# Nanobody substitutions against RNA polymerase subunit sigma-24

The starting design is a 113-residue nanobody (VHH) directed at RNA polymerase subunit sigma-24 from Thermotogae, or possibly one domain of it.

Target: MNDSIWEIVFRVVEGRMLAPKQVHKLWAARERIEQHTESMIFSTSSIIYLQKDRIEPNEKITKDASAVRVLEIMDQAMESLTDEDRRAWGWRYSEGMTLEEVGQMITDAPRGCRDAVTFWRMKAKRKLDHVALVLARKMWRGA

Starting design: DVQLQASGGGSVQAGGSLRLSCVASQNSSDIDYAGWYRQVPGSQRERVALIYRTRTPYAGSVEGRFTISRDNAKNSIYLQMNNLKPEDSAVYYCRAEDGGSYWGQGTQVTVSS

Modelled complex:
């Protein structure tokens, strides 16, 4: 399923539940989403003026409002994670660590492991997919 | 707030050793994790070594040559750098995380061939 980031953003704002893959995409695209709020913040007085004159916002305005709302929902979900889950998620998406690096922060490779890189990547993926599911549930509003 | 002071950089010939120190100016007992990063002008800052609880992951390029350690009594983390290579030349920064992210000023390491 090839969802654009804006389909995912709208899905969250509409209160619909995300699949774990969509949660990963949402956090991977956070900086792009923030750029839409920076534009809106920069022209706040213009937005207030235009809102008085508009019956239906254009697609750009809709994206800007949804960007503000989805970031609030994402931040609230992050605050509700356990310290362990929030730390792992932050290593991946705030610190930009690779799956191997996240895995190394989580666990040691088994003694005699011939492919520690694959082991660490697997452990990180399992942990991060778990956190993605938790985040999906925390963001779900039951629309 | 944690203030970090990095020191121990300098010039050394290839094959030599240096030991970097990073001292917290305030009580650092609440540090979650810490580490060393390095940056060459024109490039992105790269992770060199981290310390988190008992785990000390290293960048592949330094594994076996560098050792990170921590001394909570001295509010310090260290990076022992052995068998230095010219490609290790960079400004080295220490970092601490305790809910907020704090960075030292950096210390220059120059390795001559």
């Amino acid at each position: 399923m090839n969802d654009s980031i804006w389909e995912i953003v709208f899905r969250v704002v509409e209160g619909r539940m995300l699949a774990p893959k969509q949660v990963h995409k949402l956090w991977a695209a956070r900086e792009r989403i923030e750029q839409h709020t920076e534009s809106m913040i920069f022209s706040t007085s213009s937005i207030i003026y235009l809102q008085k004159d508009r019956i239906e916002p254009n697609e750009k305005i809709t994206k800007d409002a949804s960007a503000v709302r989805v970031l609030e929902i994402m931040d609230q979900a992050m605050e509700s994670l356990t310290d362990e889950d929030r730390r792992a998620w932050g290593w991946r998406y705030s610190e930009g660590m690779t799956l191997e690096e996240v895995g190394q922060m989580i666990t040691d490779a088994p003694r005699g492991c011939r492919d520690a890189v694959t082991f660490w990547r697997m452990k990180a993926k399992r942990k991060l997919d778990h956190v993605a599911l938790v985040l999906a549930r925390k963001m779900w509003r039951g629309a | 707030d944690v203030q970090l002071q990095a020191s121990g950089g300098g010039s050394v010939q290839a094959g030599g050793s240096l030991r970097l120190s990073c001292v917290a100016s305030q009580n650092s007992s609440d540090i979650d994790y810490a580490g060393w990063y390095r940056q060459v002008p024109g490039s992105q800052r790269e992770r060199v070594a981290l310390i988190y609880r008992t785990r000390t992951p290293y960048a592949g390029s330094v594994e076996g040559r560098f050792t990170i350690s921590r001394d909570n009594a001295k509010n310090s983390i260290y990076l022992q750098m052995n068998n230095l290579k010219p490609e290790d030349s960079a400004v080295y920064y220490c970092r601490a995380e305790d809910g907020g992210s704090y960075w030292g000023q950096g210390t220059q390491v120059t390795v001559s061939s």

All structures here are computed, and every outcome comes from comparing predictions rather than from measurement. Numbering runs sequentially along each chain and follows no antibody scheme.

The nanobody sits on a mostly helical patch. Binder Y33 in CDR1 and L50, Y52 and P57 in CDR2 gather around target M105, with both tyrosines also touching target W91. Salt bridges join binder D32, R47, R55 and R95 to target R87, E101, D108 and E95, respectively. Binder R53 and E97 lie near like charges, target R87 and E95.

Substitutions always refer to the binder. Each mutant is built from and compared with the current lead, initially the starting design.

## 1. S29G/P57V

S29 in CDR1 has no steady target contact, while P57 rests on target Q104 and M105. The mutant is a better predicted binder and becomes the current lead.

V57 packs against target M97, E101 and M105, and G29 makes no steady contact. Target E95 trades its hydrogen bond with binder Y33 for one with Y37, Y33 bonds to target W91 instead, and binder D32 loses its salt bridge. Branched valine may suit the two methionines, though neither substitution is tested alone.

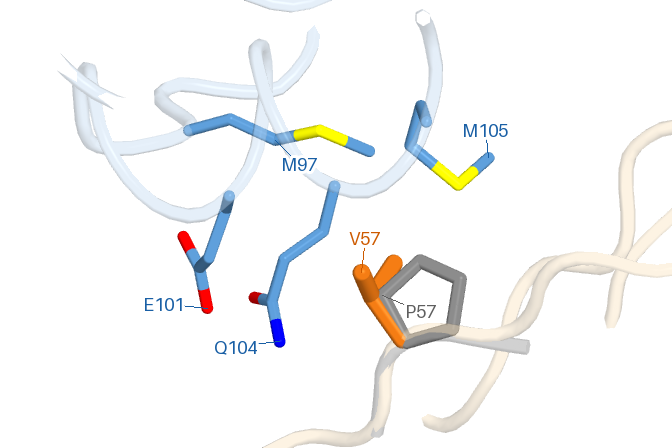
P57V by target M97, E101, Q104 and M105, with the old binder laid onto the new pose (old side chain gray, new orange, target blue). Throughout, dashed lines are the polar contacts of just the one model drawn; a bond that most other predictions lack is treated as absent in the text.

## 2. Y33V/L50K/R55D

Y33 lies against target R87 and W91, and L50 against target E95 and M97. R55 runs along the target from M105 to T107, hydrogen-bonds to the I106 backbone and pairs with D108. Predicted affinity falls sharply, and the lead stays.

No reliable pose emerges. Plausible causes include losing a ring, putting charge beside a methionine and facing target D108 with another acid.

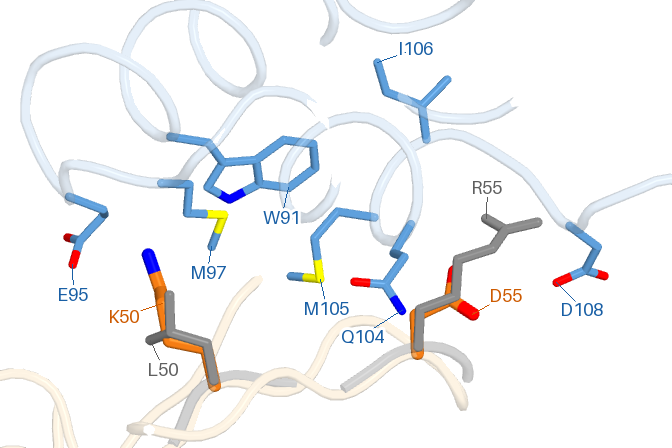
R55D and L50K laid onto the lead's pose, near target E95, M97 and D108.

## 3. Y33E/Y52S/R55N

Both tyrosines pack on target R87 and W91, while R55 holds the loop around target D108. This combination is predicted to be severely damaging and is dropped.

The binder cannot be placed with confidence. Two aromatic surfaces and a salt bridge disappear together, so their shares of the loss are unknown.

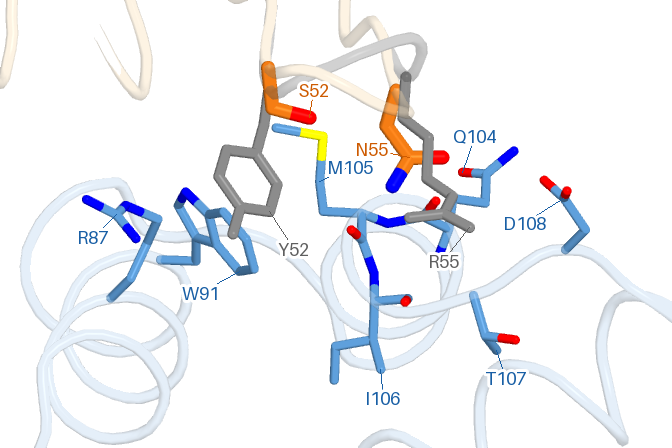
R55N and Y52S on the lead's pose, with target R87, W91 and D108.

## 4. Y52F/E97D/D98L

Y52 contacts target R87 and W91. In CDR3, E97 only grazes target R87, and D98 has no steady partner. The mutant outperforms the lead in silico, and all three substitutions carry forward.

F52 adds target M105 to its contacts, D97 forms a salt bridge with target R87, and L98 has no lasting contact. Either the more hydrophobic ring or the new charge pair could explain the gain.

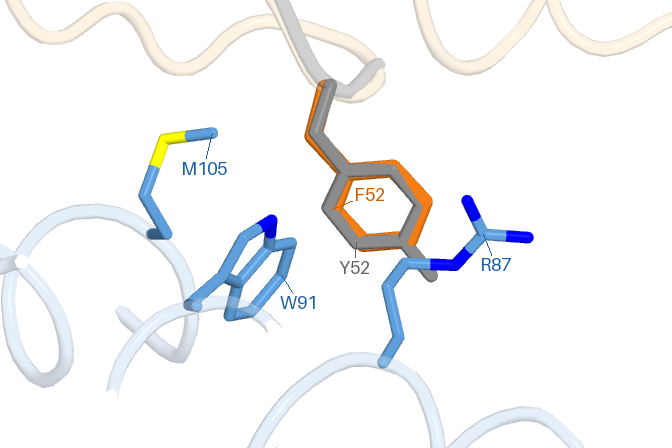
Y52F beside target R87, W91 and M105.

## 5. F52T

F52 packs against target R87, W91 and M105. With threonine there, the design is a far poorer predicted binder, so F52 stays.

This single change leaves no dependable pose. A small polar side chain probably cannot span the three target residues as a ring does.

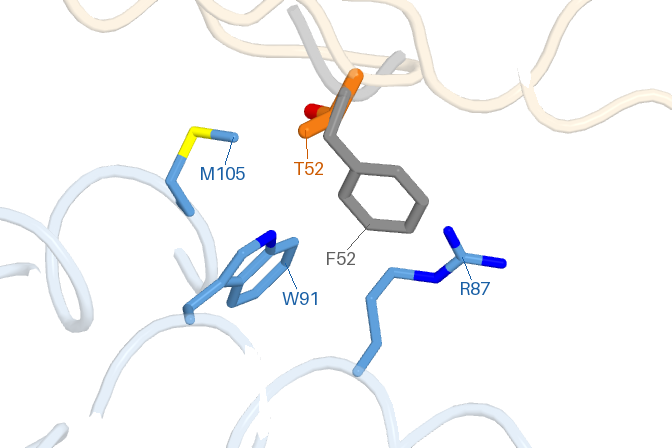
F52T laid onto the lead's pose among target R87, W91 and M105.

## 6. D97E

Binder D97 pairs with target R87. Lengthening it is predicted to be tolerated, with essentially no change, and the lead keeps D97.

E97 makes the same salt bridge, so either acid seems to serve. This also suggests that E97D contributed little to mutant 4.

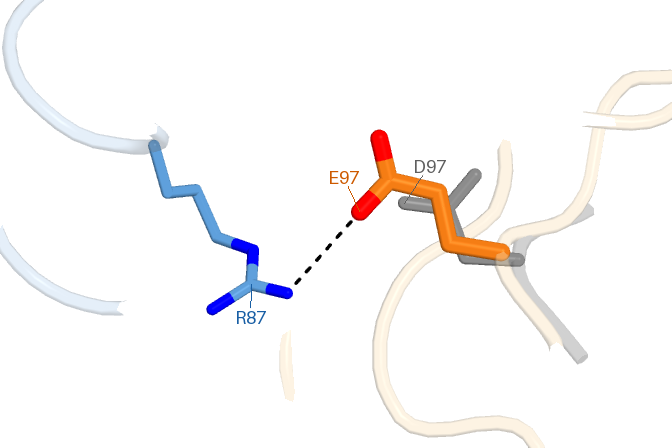
D97E next to target R87.

## 7. Y33H/F52Y/R55Y

Y33 and F52 both touch target R87, W91 and M105, and R55 bridges to target D108. The mutant underperforms badly in silico and is set aside.

Its placement is uncertain. Earlier leads held a pose with Y52, so suspicion falls more on the smaller ring at 33 and the lost charge at 55.

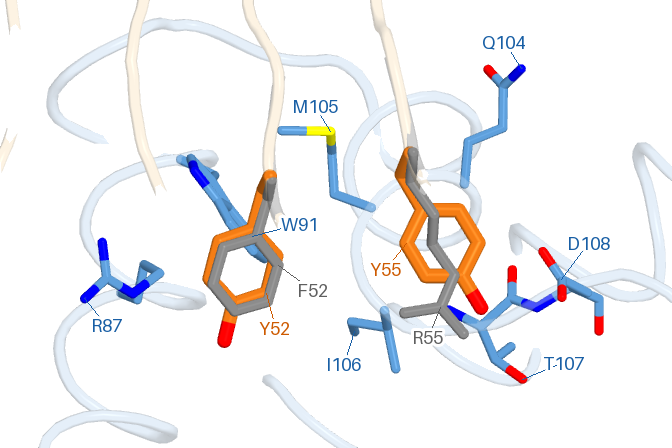
R55Y and F52Y on the lead's pose, near target W91, M105 and D108.

## 8. Y33W

Y33 packs on target R87, W91 and M105 and hydrogen-bonds to W91. Predicted affinity rises with tryptophan, making this the current lead.

W33 lies against target W91 and E95. Target R87 now pairs with binder D32 instead of D97, although binder R53 also comes close to it. Binder R55 adds a hydrogen bond to the target M105 backbone. The broad indole may seat the neighbouring loops more favorably.

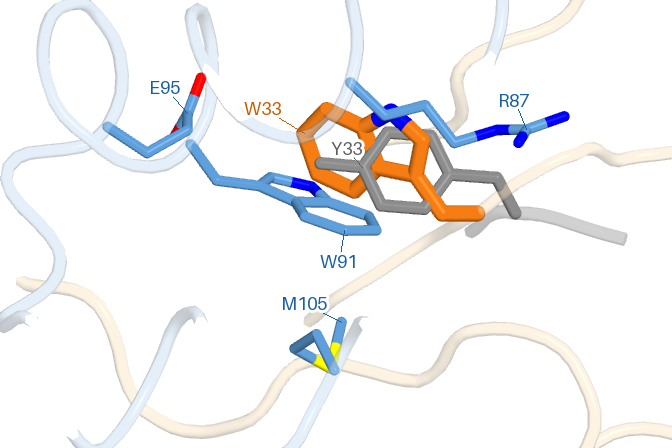
Y33W among target R87, W91, E95 and M105.

## 9. W33F

W33 rests on target W91 and E95. Phenylalanine is predicted to be highly damaging, and W33 is retained.

F33 touches target W91 and M105 but not E95. The binder's D32 salt bridge and the R55 bond to the target M105 backbone both vanish. Aromatic character alone seems insufficient, and the indole's size or polar NH may matter.

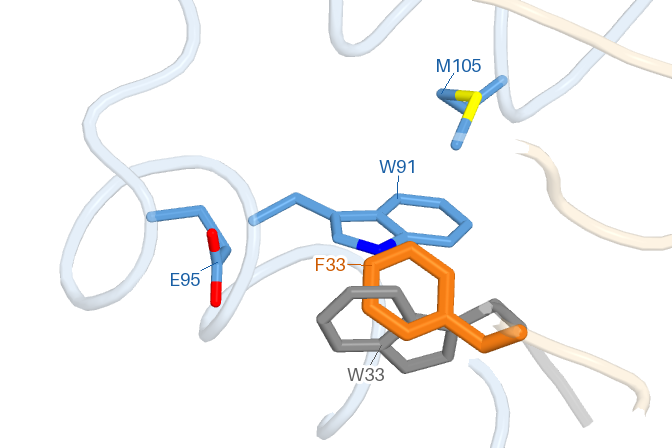
W33F with target W91, E95 and M105.

## 10. L50M/T54G/R95K

L50 touches target M97, T54 in CDR2 has no steady contact, and R95 in CDR3 pairs with target E95. The result is a better predicted binder, which takes over as the current lead.

M50 reaches both target M97 and M105, K95 preserves the salt bridge, and G54 gains no partner. Flexible methionine may fill the hydrophobic space better, but the three effects are not separated.

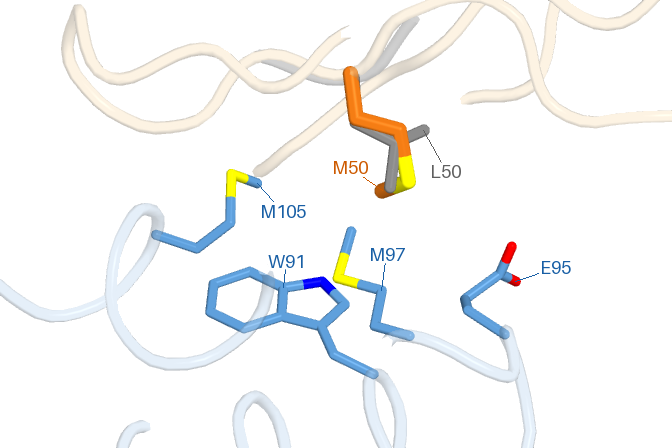
L50M near target W91, E95, M97 and M105.

## 11. W33F/F52W/K95R

W33 contacts target R87, W91 and E95, F52 contacts target R87, W91 and M105, and K95 pairs with target E95. Predicted affinity falls, leaving the lead unchanged.

F33 swaps target E95 for M105, W52 extends to target E84, and binder M50 loses target M105. R95 keeps its bridge but approaches the like-charged target R87, which binder D97 now engages. The loss is milder than with W33F in mutant 9, perhaps because W52 restores some bulk.

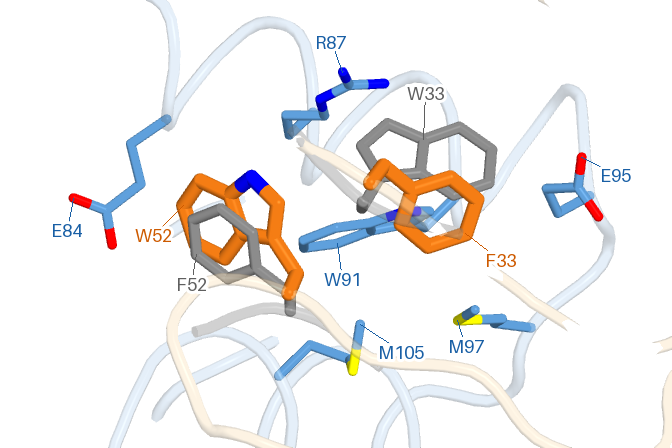
F52W and W33F around target E84, R87, W91 and M105.

## 12. W33Y/F52G/R55L

W33 and F52 cover target R87 and W91, while R55 binds the target from M105 to D108. The mutant is a much poorer predicted binder and goes no further.

No convincing pose is found. Glycine removes the ring that mutant 5 suggests is needed, and leucine cannot make arginine's polar contacts.

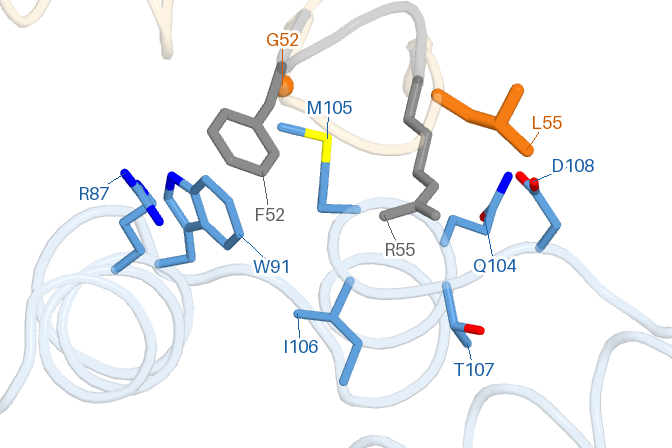
R55L and F52G laid onto the lead's pose, by target W91, M105 and D108.

## 13. F52W/R55K

F52 sits on target R87, W91 and M105. R55 pairs with target D108, packs along M105 to T107 and bonds to the M105 and I106 backbones. The pair underperforms in silico and is not kept.

W52 touches the same three residues. K55 retains the salt bridge but packs only on target M105 and shifts its backbone bond to T107. Lysine may be an incomplete substitute for arginine's several hydrogen-bond donors, though W52 could also be responsible.

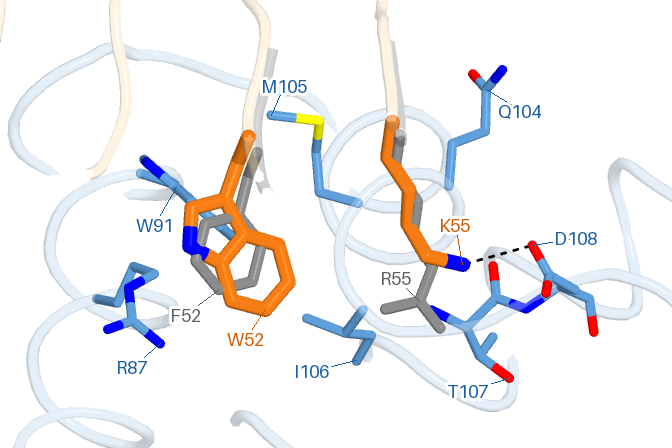
R55K and F52W with target W91, M105, T107 and D108.

## 14. W33Y/F52Y/K95R

These substitutions restore the starting residues at two rings over target R87 and W91 and at the partner of target E95. Together they are predicted to be damaging, so the lead stands.

Y33 adds target M105 and a hydrogen bond to E95, while Y52 and R95 keep their predecessors' partners. Binder D97 regains target R87, and M50 loses target M105. The contacts do not clearly explain the decline, but it agrees with mutant 8's preference for W33.

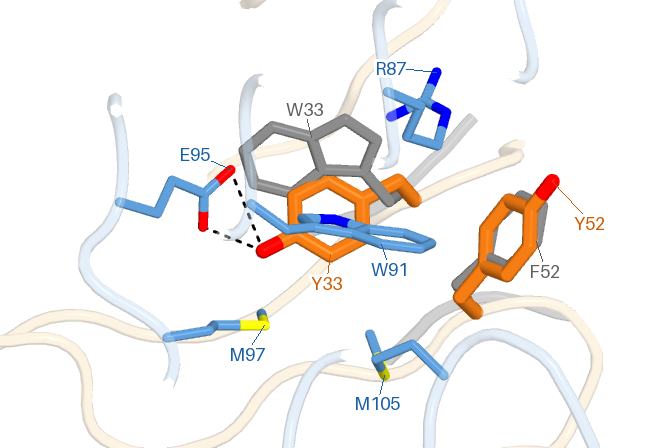
W33Y and F52Y beside target R87, W91, E95 and M105.

## 15. R53Y/R55N/V57W

In CDR2, R53 lies near the positive target R87, R55 grips the loop at target D108, and V57 touches target E101, Q104 and M105. Predicted affinity drops steeply, and the mutant is discarded.

The pose becomes unreliable. Any relief of repulsion at 53 is probably outweighed by losing R55 or by crowding at 57.

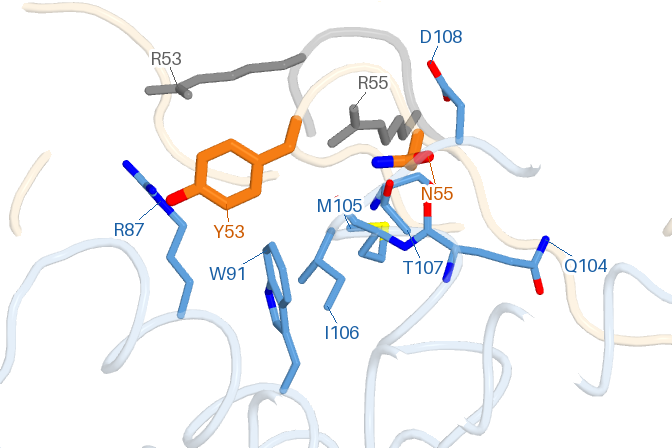
R55N and R53Y on the lead's pose, near target R87 and D108.

## 16. D32S

D32 in CDR1 forms a salt bridge with target R87. The serine version is a poorer predicted binder, so D32 remains.

S32 hardly reaches target R87. With nothing else substituted, the lost charge pair is the likely cause.

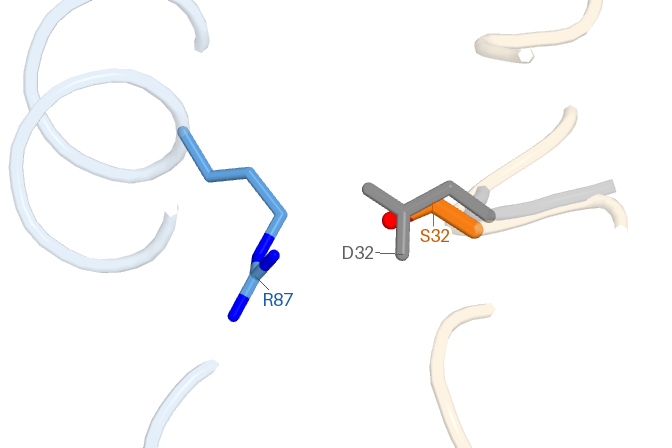
D32S facing target R87.

## 17. D32E/M50L

D32 pairs with target R87, and M50 touches target M97 and M105. This mutant underperforms in silico and does not replace the lead.

E32 keeps the salt bridge but comes near the acidic target D83, and L50 contacts only target M97. Repulsion, reduced packing or both may account for the loss.

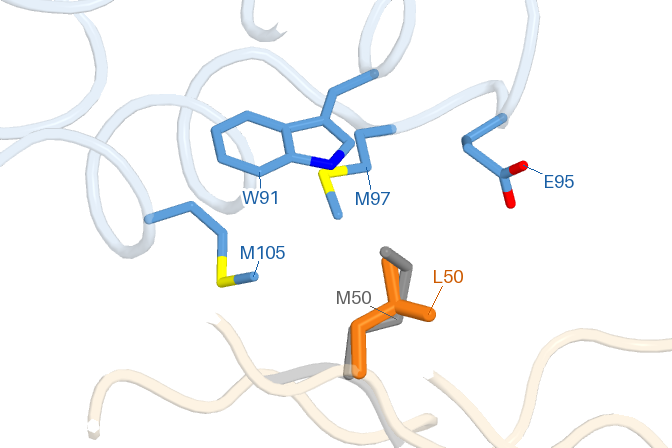
M50L near target W91, E95, M97 and M105.

## 18. F52Y/R53E/R55E

F52 packs on target R87, W91 and M105, R53 neighbours target R87, and R55 pairs with target D108. The change is predicted to be very damaging and is rejected.

There is no trustworthy pose. E53 might complement target R87, but E55 would confront target D108 with a like charge, which seems the likeliest problem.

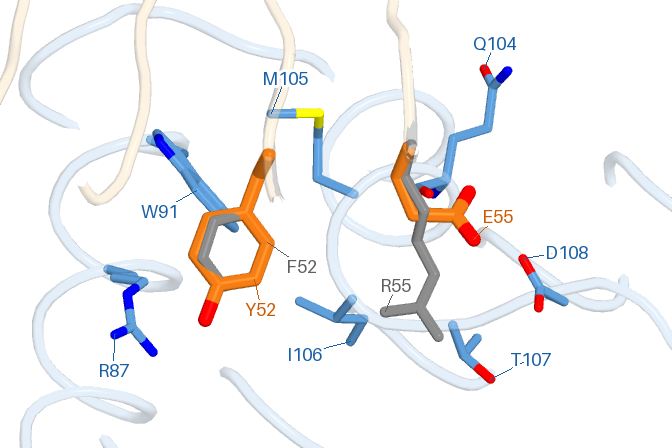
R55E and F52Y laid onto the lead's pose, with target R87, W91 and D108.

## Final design and target preferences

Mutant 10 is the best design overall, with a confidently modelled interface, and is a far better predicted binder than the start. It carries S29G/Y33W/L50M/Y52F/T54G/P57V/R95K/E97D/D98L.

Final design: DVQLQASGGGSVQAGGSLRLSCVASQNSGDIDWAGWYRQVPGSQRERVAMIFRGRTVYAGSVEGRFTISRDNAKNSIYLQMNNLKPEDSAVYYCKADLGGSYWGQGTQVTVSS

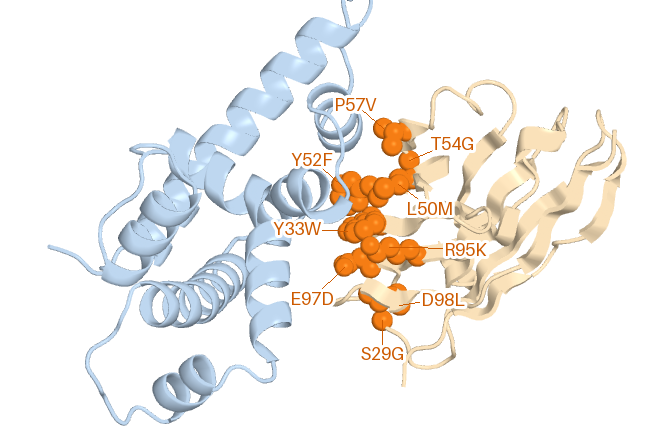
The final complex, with target pale blue, binder pale orange and side chains that differ from the start as orange spheres.

The predictions favor an aromatic core over target R87, W91 and M105, with tryptophan at binder position 33 and a ring at 52, phenylalanine in the best design. Single substitutions support both requirements. Binder M50 and V57 extend the packing across target M97 and M105, although each arrived with other changes.

Around that core, the predictions favor complementary charges: binder D32 for target R87, K95 for target E95, and R55 for target D108 and the nearby backbone. R55 is never changed alone, but every mutant lacking it fares worse, and only the lysine version keeps a confident pose. Binder framework residues R47 and Y37, both untested, add a salt bridge to target E101 and a hydrogen bond to target E95. Either acid is tolerated at binder 97.

The predictions argue against smaller side chains at binder 33, non-aromatic ones at 52, a neutral or acidic residue at 55, and removing the acid at 32.